Researcher: The target is a bacterial DUF1971 domain-containing protein, possibly just one domain of it, and the binder is a 63-residue minibinder.

Target sequence: MERKITGFHLDEHNDWVAELDCYHGQHVRHKPPFTNRPWVVSEEGRASKIGATLNCVRCDALEFPDDLLAYKKTPEFTEETIPKGFQKDHSTKVGTWGLLHVLEGTLIYTVNEPSVRKYEVKQGEQAVIAPCLLHSVEPKGQVRFYVEFYAKGSN

Starting binder: QYILNDFSDVMDVKIEKDKITFSIKLRGVKFKFTIENPDLSEEELNKYAEEVYKAALEELAKR

This is the structural model for those sequences.
């Protein structure tokens, strides 16, 4: 998934890491046969790339970032109360992560990127909603669930 | 011959005389794919890396 660069830092091995607006990092290093991004070698080159895009494969894998804070929950929904908008392709805002919590029954969770993938989310299980990810949910019979929203704290 | 940097944090690629081995780790799960007779162009190598990645994502979704 395409993500904007918001900053850079050195890791413990002095390798540059691009900070992304999804709160993942991506290393920018020379590792044959992978190409290096030559702009990373200078402060000017790095500064010129703030707001440019990289493809975040950890978002594609639905990897929940470390150190996010919960800030909102939806009401609990059932197969009778689920918003129609949830059952159509929709997405969250930039920087907004979600956890889909199934309390009873089963919910079909479909993600559209990078390819269409379907998950059966069962009682007591959670599914990850990445920022700007086109997705939908559909009850499989009786269900009760809610969504918990997460973002990076104000540091 | 270069592979898209998008995969560099999750994929390792070993190019040998008679084979190319793609090793990918997603959310702690490891996948390995090997291609024989690997006289590939840069474009073909990138296509294979993308297909290996997509296959690993699909397999991960079955969990």
């Amino acid at each position: 998934m395409e993500r904007k660069i918001t900053g850079f830092h050195l890791d413990e091995h002095n390798d540059w890491v691009a900070e992304l607006d999804c709160y993942h990092g991506q290393h920018v290093r020379h590792k044959p046969p992978f190409t290096n991004r030559p702009w990373v070698v200078s402060e000017e080159g790095r500064a010129s790339k703030i707001g440019a895009t990289l493809n975040c494969v950890r978002c594609d894998a639905l990897e929940f970032p470390d150190d996010l804070l919960a800030y909102k929950k939806t009401p609990e929904f059932t197969e009778e109360t689920i918003p129609k908008g949830f059952q159509k392709d929709h997405s969250t805002k930039v920087g907004t992560w979600g956890l889909l919590h199934v309390l009873e029954g089963t919910l079909i969770y479909t993600v559209n990127e990078p390819s269409v993938r379907k998950y059966e989310v069962k009682q007591g299980e959670q599914a990850v909603i990445a920022p700007c990810l086109l997705h939908s949910v559909e009850p499989k019979g009786q269900v009760r669930f809610y969504v918990e929203f997460y973002a990076k704290g104000s540091n | 011959q270069y592979i898209l940097n998008d995969f560099s944090d999750v994929m390792d690629v070993k190019i040998e005389k008679d084979k190319i081995t793609f090793s990918i780790k997603l959310r702690g799960v490891k996948f390995k794919f090997t291609i024989e007779n690997p006289d590939l162009s840069e474009e073909e190598l990138n296509k294979y890396a993308e297909e290996v990645y997509k296959a690993a994502l699909e397999e991960l979704a079955k969990r």

Where does it sit?

Modeller: Across target loop residues Pro33 and Phe34, with Arg29, Lys31 and Arg37 nearby, a helical patch of Val57, Asp60 and Ala61, and the stretch from Pro114 to Tyr119. All structures and binding changes here are computed, with nothing measured in a lab.

Researcher: The first mutant changes binder leucine 4 to isoleucine, asparagine 5 to glycine, aspartate 6 to glutamate and glutamate 58 to proline. Asn5 hydrogen-bonds to target Thr35's backbone and Asp6 pairs with target Arg37, while Leu4 and Glu58 only graze the target. Is predicted binding up, down or flat?

Modeller: Far down, with no reliable placement on the target. Glycine and proline both tend to destabilize helices, which may contribute.

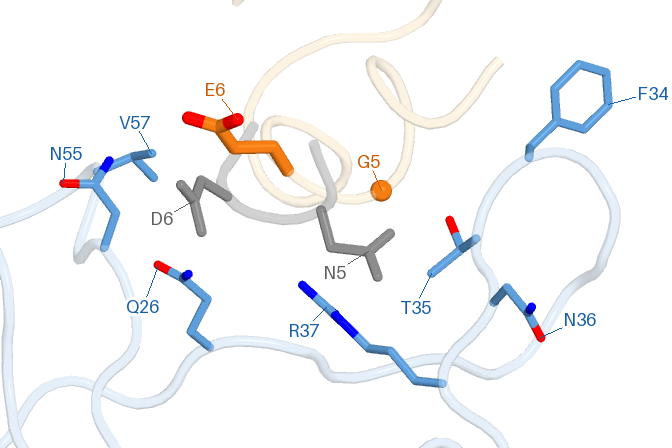
Binder asparagine 5 to glycine and aspartate 6 to glutamate near target Thr35, Arg37 and Asn55, with old side chains gray, new ones orange and target residues blue. The close-ups each come from a single predicted structure, whose polar contacts are dashed; the discussion ignores those that don't recur across predictions.

Researcher: Would asparagine 5 to aspartate with tyrosine 53 to arginine outcompete the starting design? Binder Asn5 also rests against target Arg37, and Tyr53 covers target Val57 and hydrogen-bonds to Asp60.

Modeller: No, it is predicted to lose badly, again without a dependable pose. Aspartate cannot donate asparagine's hydrogen bond, and arginine lacks the ring that covers target Val57; either could matter.

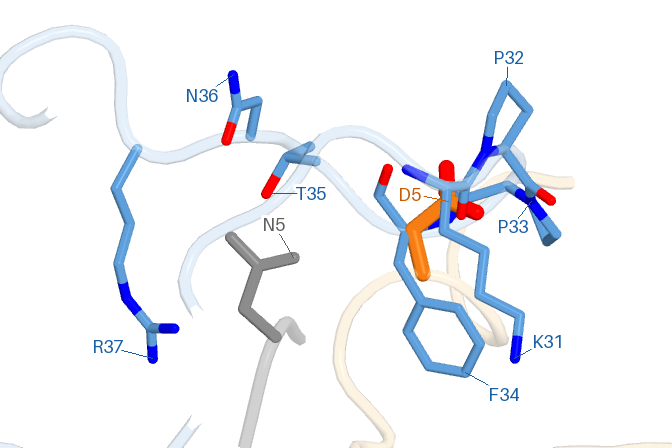
Asparagine 5 to aspartate, overlaid on the earlier pose near target Thr35 and Arg37.

Researcher: Take phenylalanine 7 to tryptophan, arginine 27 to methionine, lysine 54 to isoleucine and glutamate 58 to lysine. Phe7 touches target Val57, Arg27 meets target Ala61 and Glu63, Lys54 has no lasting contact, and Glu58 grazes target Ser115. Stronger, weaker or unchanged?

Modeller: Stronger, by prediction, so this becomes the working design. Ile54 gains a nonpolar contact with target Pro114 and Met27 still lies against target Ala61 and Glu63, though Trp7 lets go of the target. The added packing may help, but the mutations share the credit.

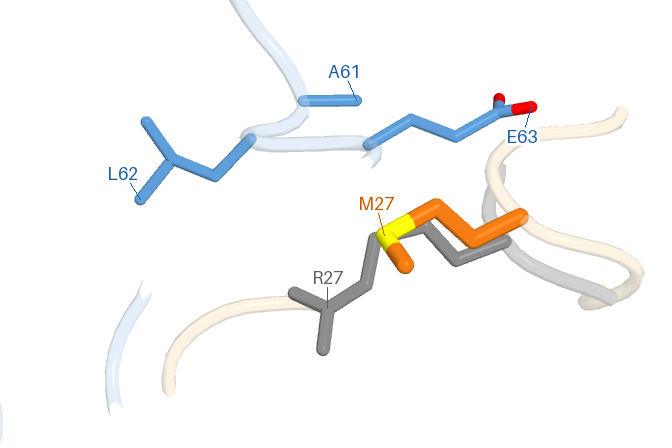
Arginine 27 to methionine beside target Ala61, Leu62 and Glu63.

Researcher: Do leucine 45 to lysine and lysine 58 to tyrosine improve recognition? Leu45 has no regular target contact, and Lys58 skims target Ser115, Val116 and Arg117.

Modeller: No, predicted recognition worsens greatly, even though Tyr58 hydrogen-bonds to target Ser115 and Val116. The contacts don't explain this; perhaps Leu45 supports the binder's fold.

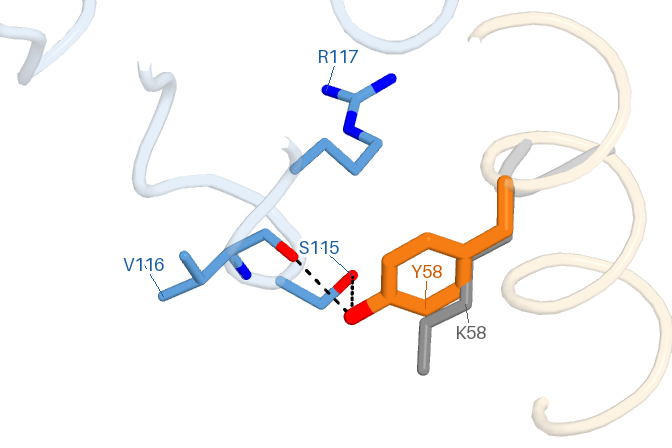
Lysine 58 to tyrosine beside target Ser115, Val116 and Arg117.

Researcher: And binding after tyrosine 53 to serine, at target Val57 and Asp60, with lysine 58 to phenylalanine, near target Ser115?

Modeller: Sharply down in the prediction. The binder shifts, and neither new residue holds a contact. Serine is probably too small to replace the ring.

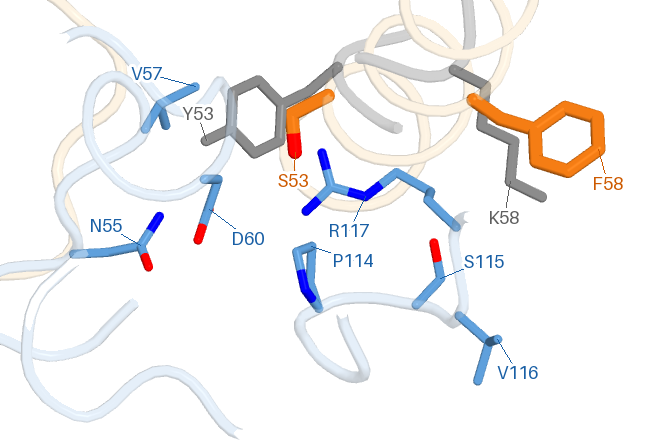
Tyrosine 53 to serine and lysine 58 to phenylalanine near target Val57, Asp60 and Ser115.

Researcher: Would leucine 4 to glutamate, tyrosine 53 to isoleucine, lysine 58 to isoleucine and alanine 61 to glycine beat the working design? Leu4 is free of the target, Tyr53 and Lys58 sit as before, and binder Ala61 nestles against target Arg117 and Tyr119.

Modeller: No, it is expected to lose. The pose moves and Glu4's backbone bonds to target Arg37, but Ile53 only brushes target Val57, and Gly61 target Tyr119. Thinner packing along this helix is a plausible cause.

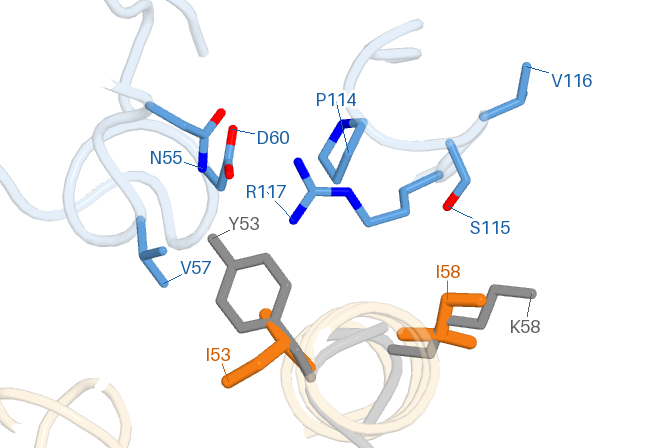
Tyrosine 53 and lysine 58 to isoleucine near target Val57, Asp60, Ser115 and Arg117.

Researcher: How would you sort aspartate 9 to valine, glutamate 42 to methionine, leucine 57 to aspartate and alanine 61 to tyrosine? Asp9 touches target His27, Glu42 nothing consistently, Leu57 target Asp60, Ala61, Pro114 and Arg117, and binder Ala61 target Arg117 and Tyr119.

Modeller: As a much weaker predicted binder, with no trustworthy pose. One suspect is Asp57, which would put a negative charge beside target Asp60 where leucine offered nonpolar packing.

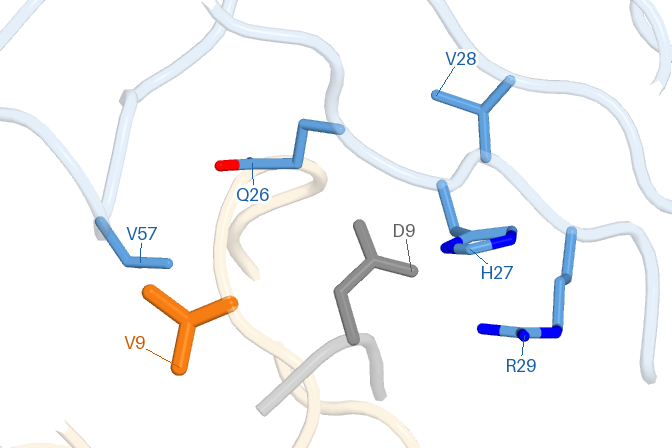
Aspartate 9 to valine, overlaid on the earlier pose near target His27 and Arg29.

Researcher: Does recognition improve with leucine 4 to threonine, aspartate 6 to glutamate, leucine 45 to glutamate and alanine 61 to tyrosine? Neither leucine engages the target, Asp6 now just brushes target Arg37, and binder Ala61 meets target Arg117 and Tyr119.

Modeller: No, modelled recognition worsens. Tyr61 reaches target Ala61 and Leu62 and keeps Tyr119, but gives up Arg117. That trade, or losing the leucines, could be responsible.

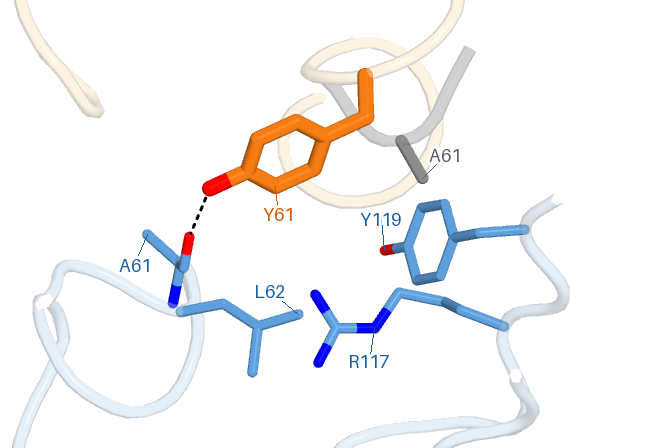
Binder alanine 61 to tyrosine among target Ala61, Leu62, Arg117 and Tyr119.

Researcher: Up, down or flat for aspartate 9 to glutamate, leucine 45 to glycine, tyrosine 53 to arginine and isoleucine 54 to valine? Leu45 is off the interface; the others touch target His27, Val57 with Asp60, and Pro114, respectively.

Modeller: Predicted far down, with no credible placement. Arginine might seem a natural partner for target Asp60, yet both mutants carrying Arg53 fare badly. Glycine may also loosen the helix.

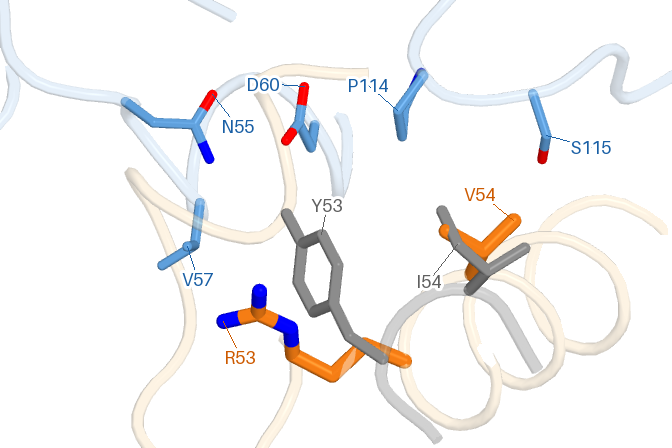
Tyrosine 53 to arginine and isoleucine 54 to valine, overlaid on the earlier pose near target Val57, Asp60 and Pro114.

Researcher: Would methionine 27 to alanine with lysine 58 to phenylalanine outcompete the working design? Met27 lies along target Ala61 and Glu63, and Lys58 skims target Arg117.

Modeller: No, it is predicted to lose. Phe58 leans on target Arg117, but Ala27 hardly reaches either partner, suggesting that position 27 needs length.

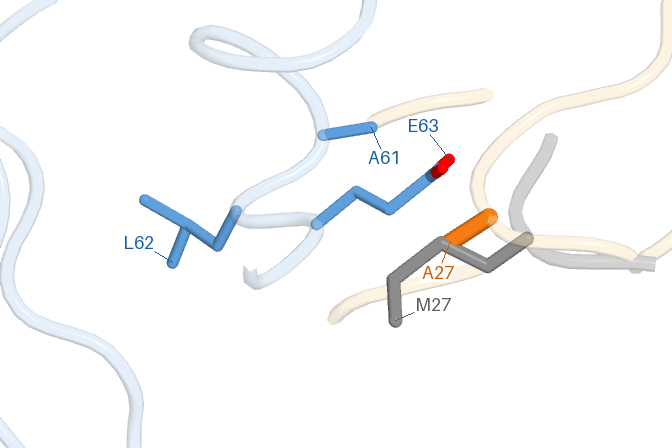
Methionine 27 to alanine beside target Ala61, Leu62 and Glu63.

Researcher: Sort asparagine 5 to glutamine, tryptophan 7 to phenylalanine, glutamate 36 to asparagine and glutamate 51 to lysine. None of these binder residues currently keeps a target contact.

Modeller: A stronger predicted binder, and the new working design. Gln5 hydrogen-bonds to target Asn36's backbone and engages Arg37, while the restored Phe7 grazes target Val57. Binder Asp6 and Asp9 gain hydrogen bonds to target Asn55 and His27. Glutamine's reach may help, though it isn't tested alone.

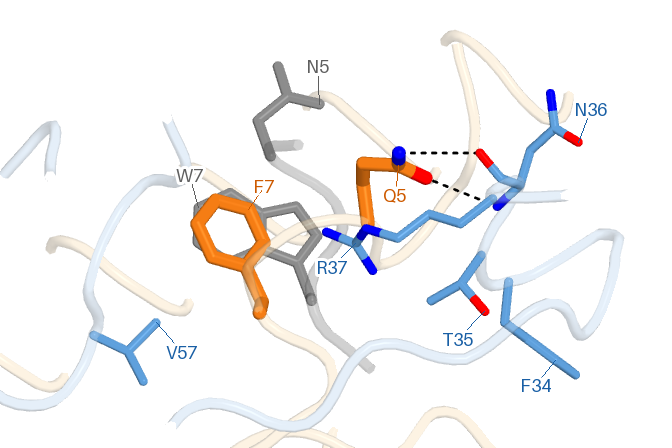
Asparagine 5 to glutamine and tryptophan 7 to phenylalanine near target Asn36, Arg37 and Val57, with the old binder overlaid on the new pose.

Researcher: Do tyrosine 2 to asparagine and phenylalanine 7 to glutamate aid recognition? Tyr2 rests on target Pro33 and Asn36, and Phe7 lightly touches target Val57.

Modeller: No, predicted recognition is far worse, and the binder shifts. Glu7 bonds to target Asn55, but Asn2 loses hold. Removing both aromatic rings may cost packing with the target or within the binder.

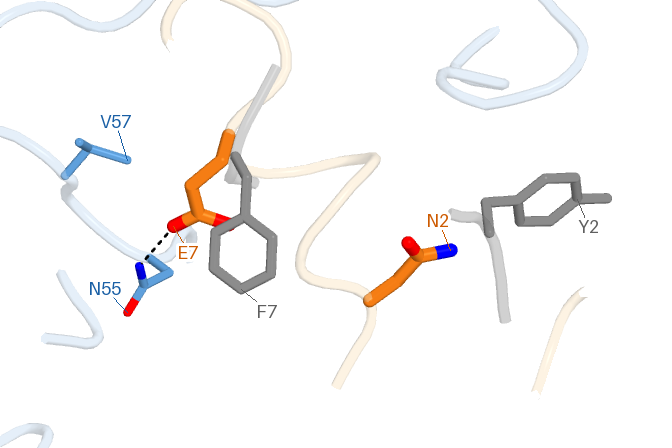
Tyrosine 2 to asparagine and phenylalanine 7 to glutamate, with target Asn55 and Val57 and the old binder overlaid on the new pose.

Researcher: What about binding after tyrosine 2 to valine, at that same target loop, with valine 10 to tyrosine, which starts against target Val57?

Modeller: Down, as modelled. Tyr10 keeps that contact, but Val2 disengages and binder Asp6 loses its salt bridge to target Arg37 and its bond to Asn55's backbone. Those losses probably contribute.

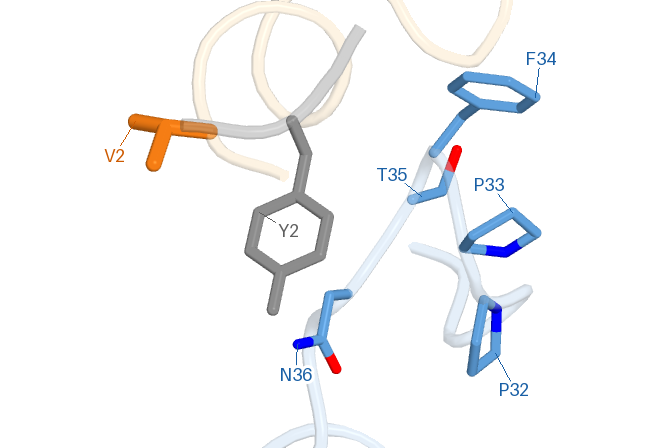
Tyrosine 2 to valine beside target Pro33 and Asn36.

Researcher: Would isoleucine 3 to proline with leucine 40 to proline win out? Ile3 shares a backbone hydrogen bond with target Pro33 and touches Phe34; Leu40 has no stable target contact.

Modeller: Yes, it is predicted to, and becomes the working design. Pro3 only grazes target Asn55, but binder Tyr2 now hydrogen-bonds to target Asp60 and Met1's backbone. Both prolines sit in loops, where their rigidity might favor this arrangement.

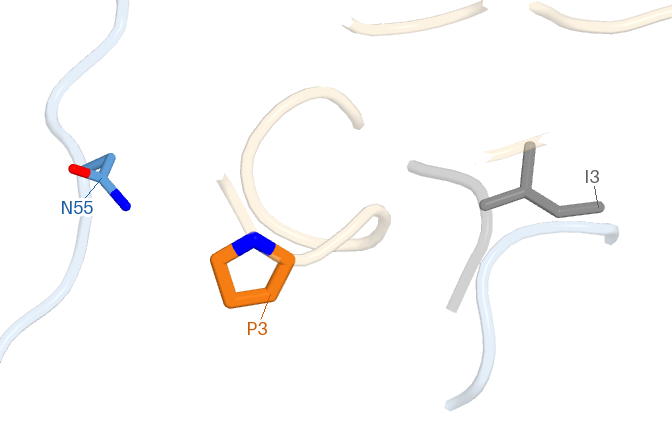
Isoleucine 3 to proline near target Asn55, with the old binder overlaid on the new pose.

Researcher: Stronger, weaker or unchanged for tyrosine 53 to phenylalanine with isoleucine 54 to lysine? Tyr53 still covers target Val57 and bonds to Asp60, and Ile54 touches target Pro114 and Ser115.

Modeller: Essentially no predicted change, so the working design stays. Phe53 retains the packing without the hydrogen bond, and Lys54 still meets target Pro114. The ring seems to matter more than its hydroxyl, and isoleucine appears dispensable.

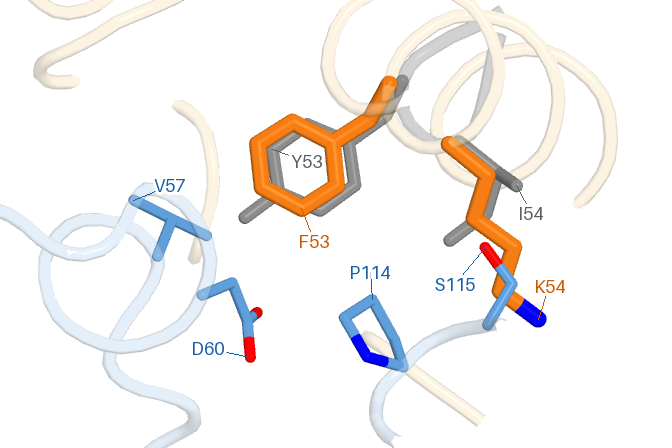
Tyrosine 53 to phenylalanine and isoleucine 54 to lysine near target Val57, Asp60 and Pro114.

Researcher: Is recognition improved by tyrosine 2 to phenylalanine with glutamine 5 to glutamate? Tyr2 bonds to target Met1 and Asp60, and Gln5 lies against target Arg37.

Modeller: No, it is predicted to worsen. Glu5 stays by target Arg37 and bonds to Asn36's backbone, but Phe2 comes away from the target. Here the hydroxyl may be the anchor.

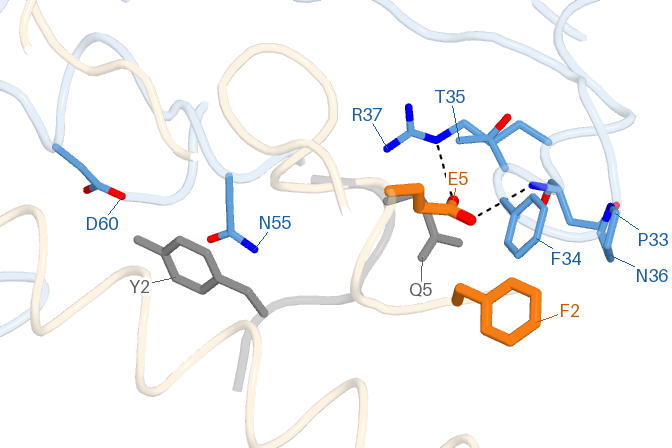
Tyrosine 2 to phenylalanine and glutamine 5 to glutamate near target Asn36, Arg37, Asn55 and Asp60.

Researcher: Up, down or flat for aspartate 6 to tyrosine, valine 13 to alanine, glutamate 42 to aspartate and lysine 58 to isoleucine? Asp6 bonds to target Arg37 and Asn55, Val13 touches target Pro33 and Phe34, Glu42 is off the interface, and Lys58 skims target Ser115 to Arg117.

Modeller: Far down, by prediction. Tyr6 holds no contact, Ala13 scarcely reaches target Phe34, and binder Tyr2 loses its bonds too. Polar anchoring and nonpolar packing probably suffer together.

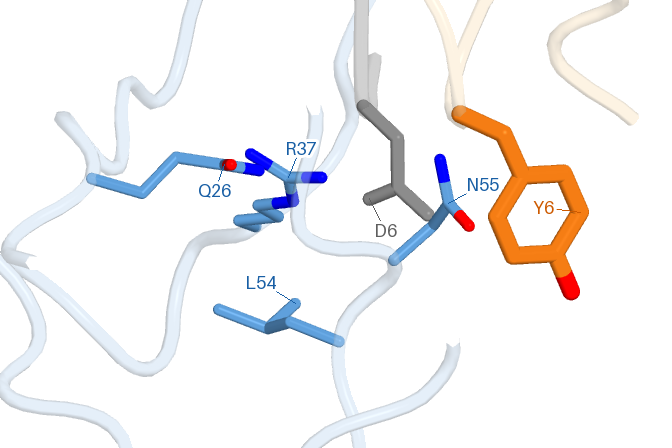
Aspartate 6 to tyrosine near target Arg37 and Asn55.

Researcher: Which design comes out best?

Modeller: The working design with the two loop prolines. It is predicted to bind far better than the start, with a confidently modelled interface.

Final binder: QYPLQDFSDVMDVKIEKDKITFSIKLMGVKFKFTINNPDPSEEELNKYAEKVYIAALKELAKR

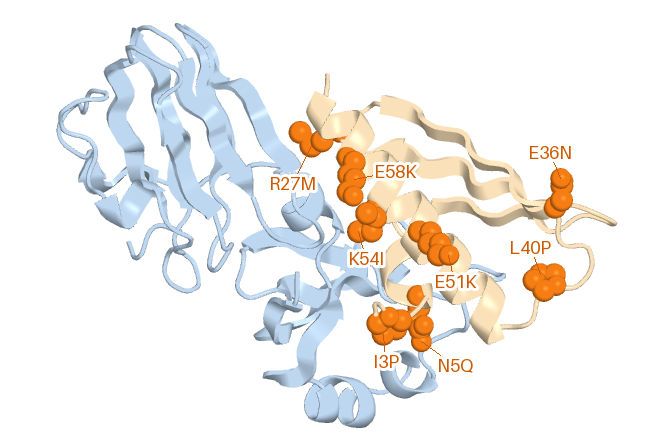
The final complex, with the target pale blue, the binder pale orange and side chains that differ from the start as orange spheres.

Researcher: So what does this target want?

Modeller: The predictions favor nonpolar packing with polar anchors. On the binder, that means an aromatic ring at 53 over target Val57 and Asp60, leucine at 57 by target Pro114, alanine at 61 against target Arg117 and Tyr119, and a long side chain at 27. Binder Met11 and Val13 cover target Phe34. The anchors are binder Tyr2 to target Asp60, Asp6 to target Arg37 and Asn55, Asp9 to target His27 and Arg29, and Asp12 to target Lys31, with binder Gln5 alongside target Arg37.

They disfavor small or charged residues at binder position 53, replacing Tyr2, Asp6 or Leu45, putting glycine or proline into helices, and swapping Lys58 for an aromatic or isoleucine. Since the mutations always come in groups, each preference remains an inference.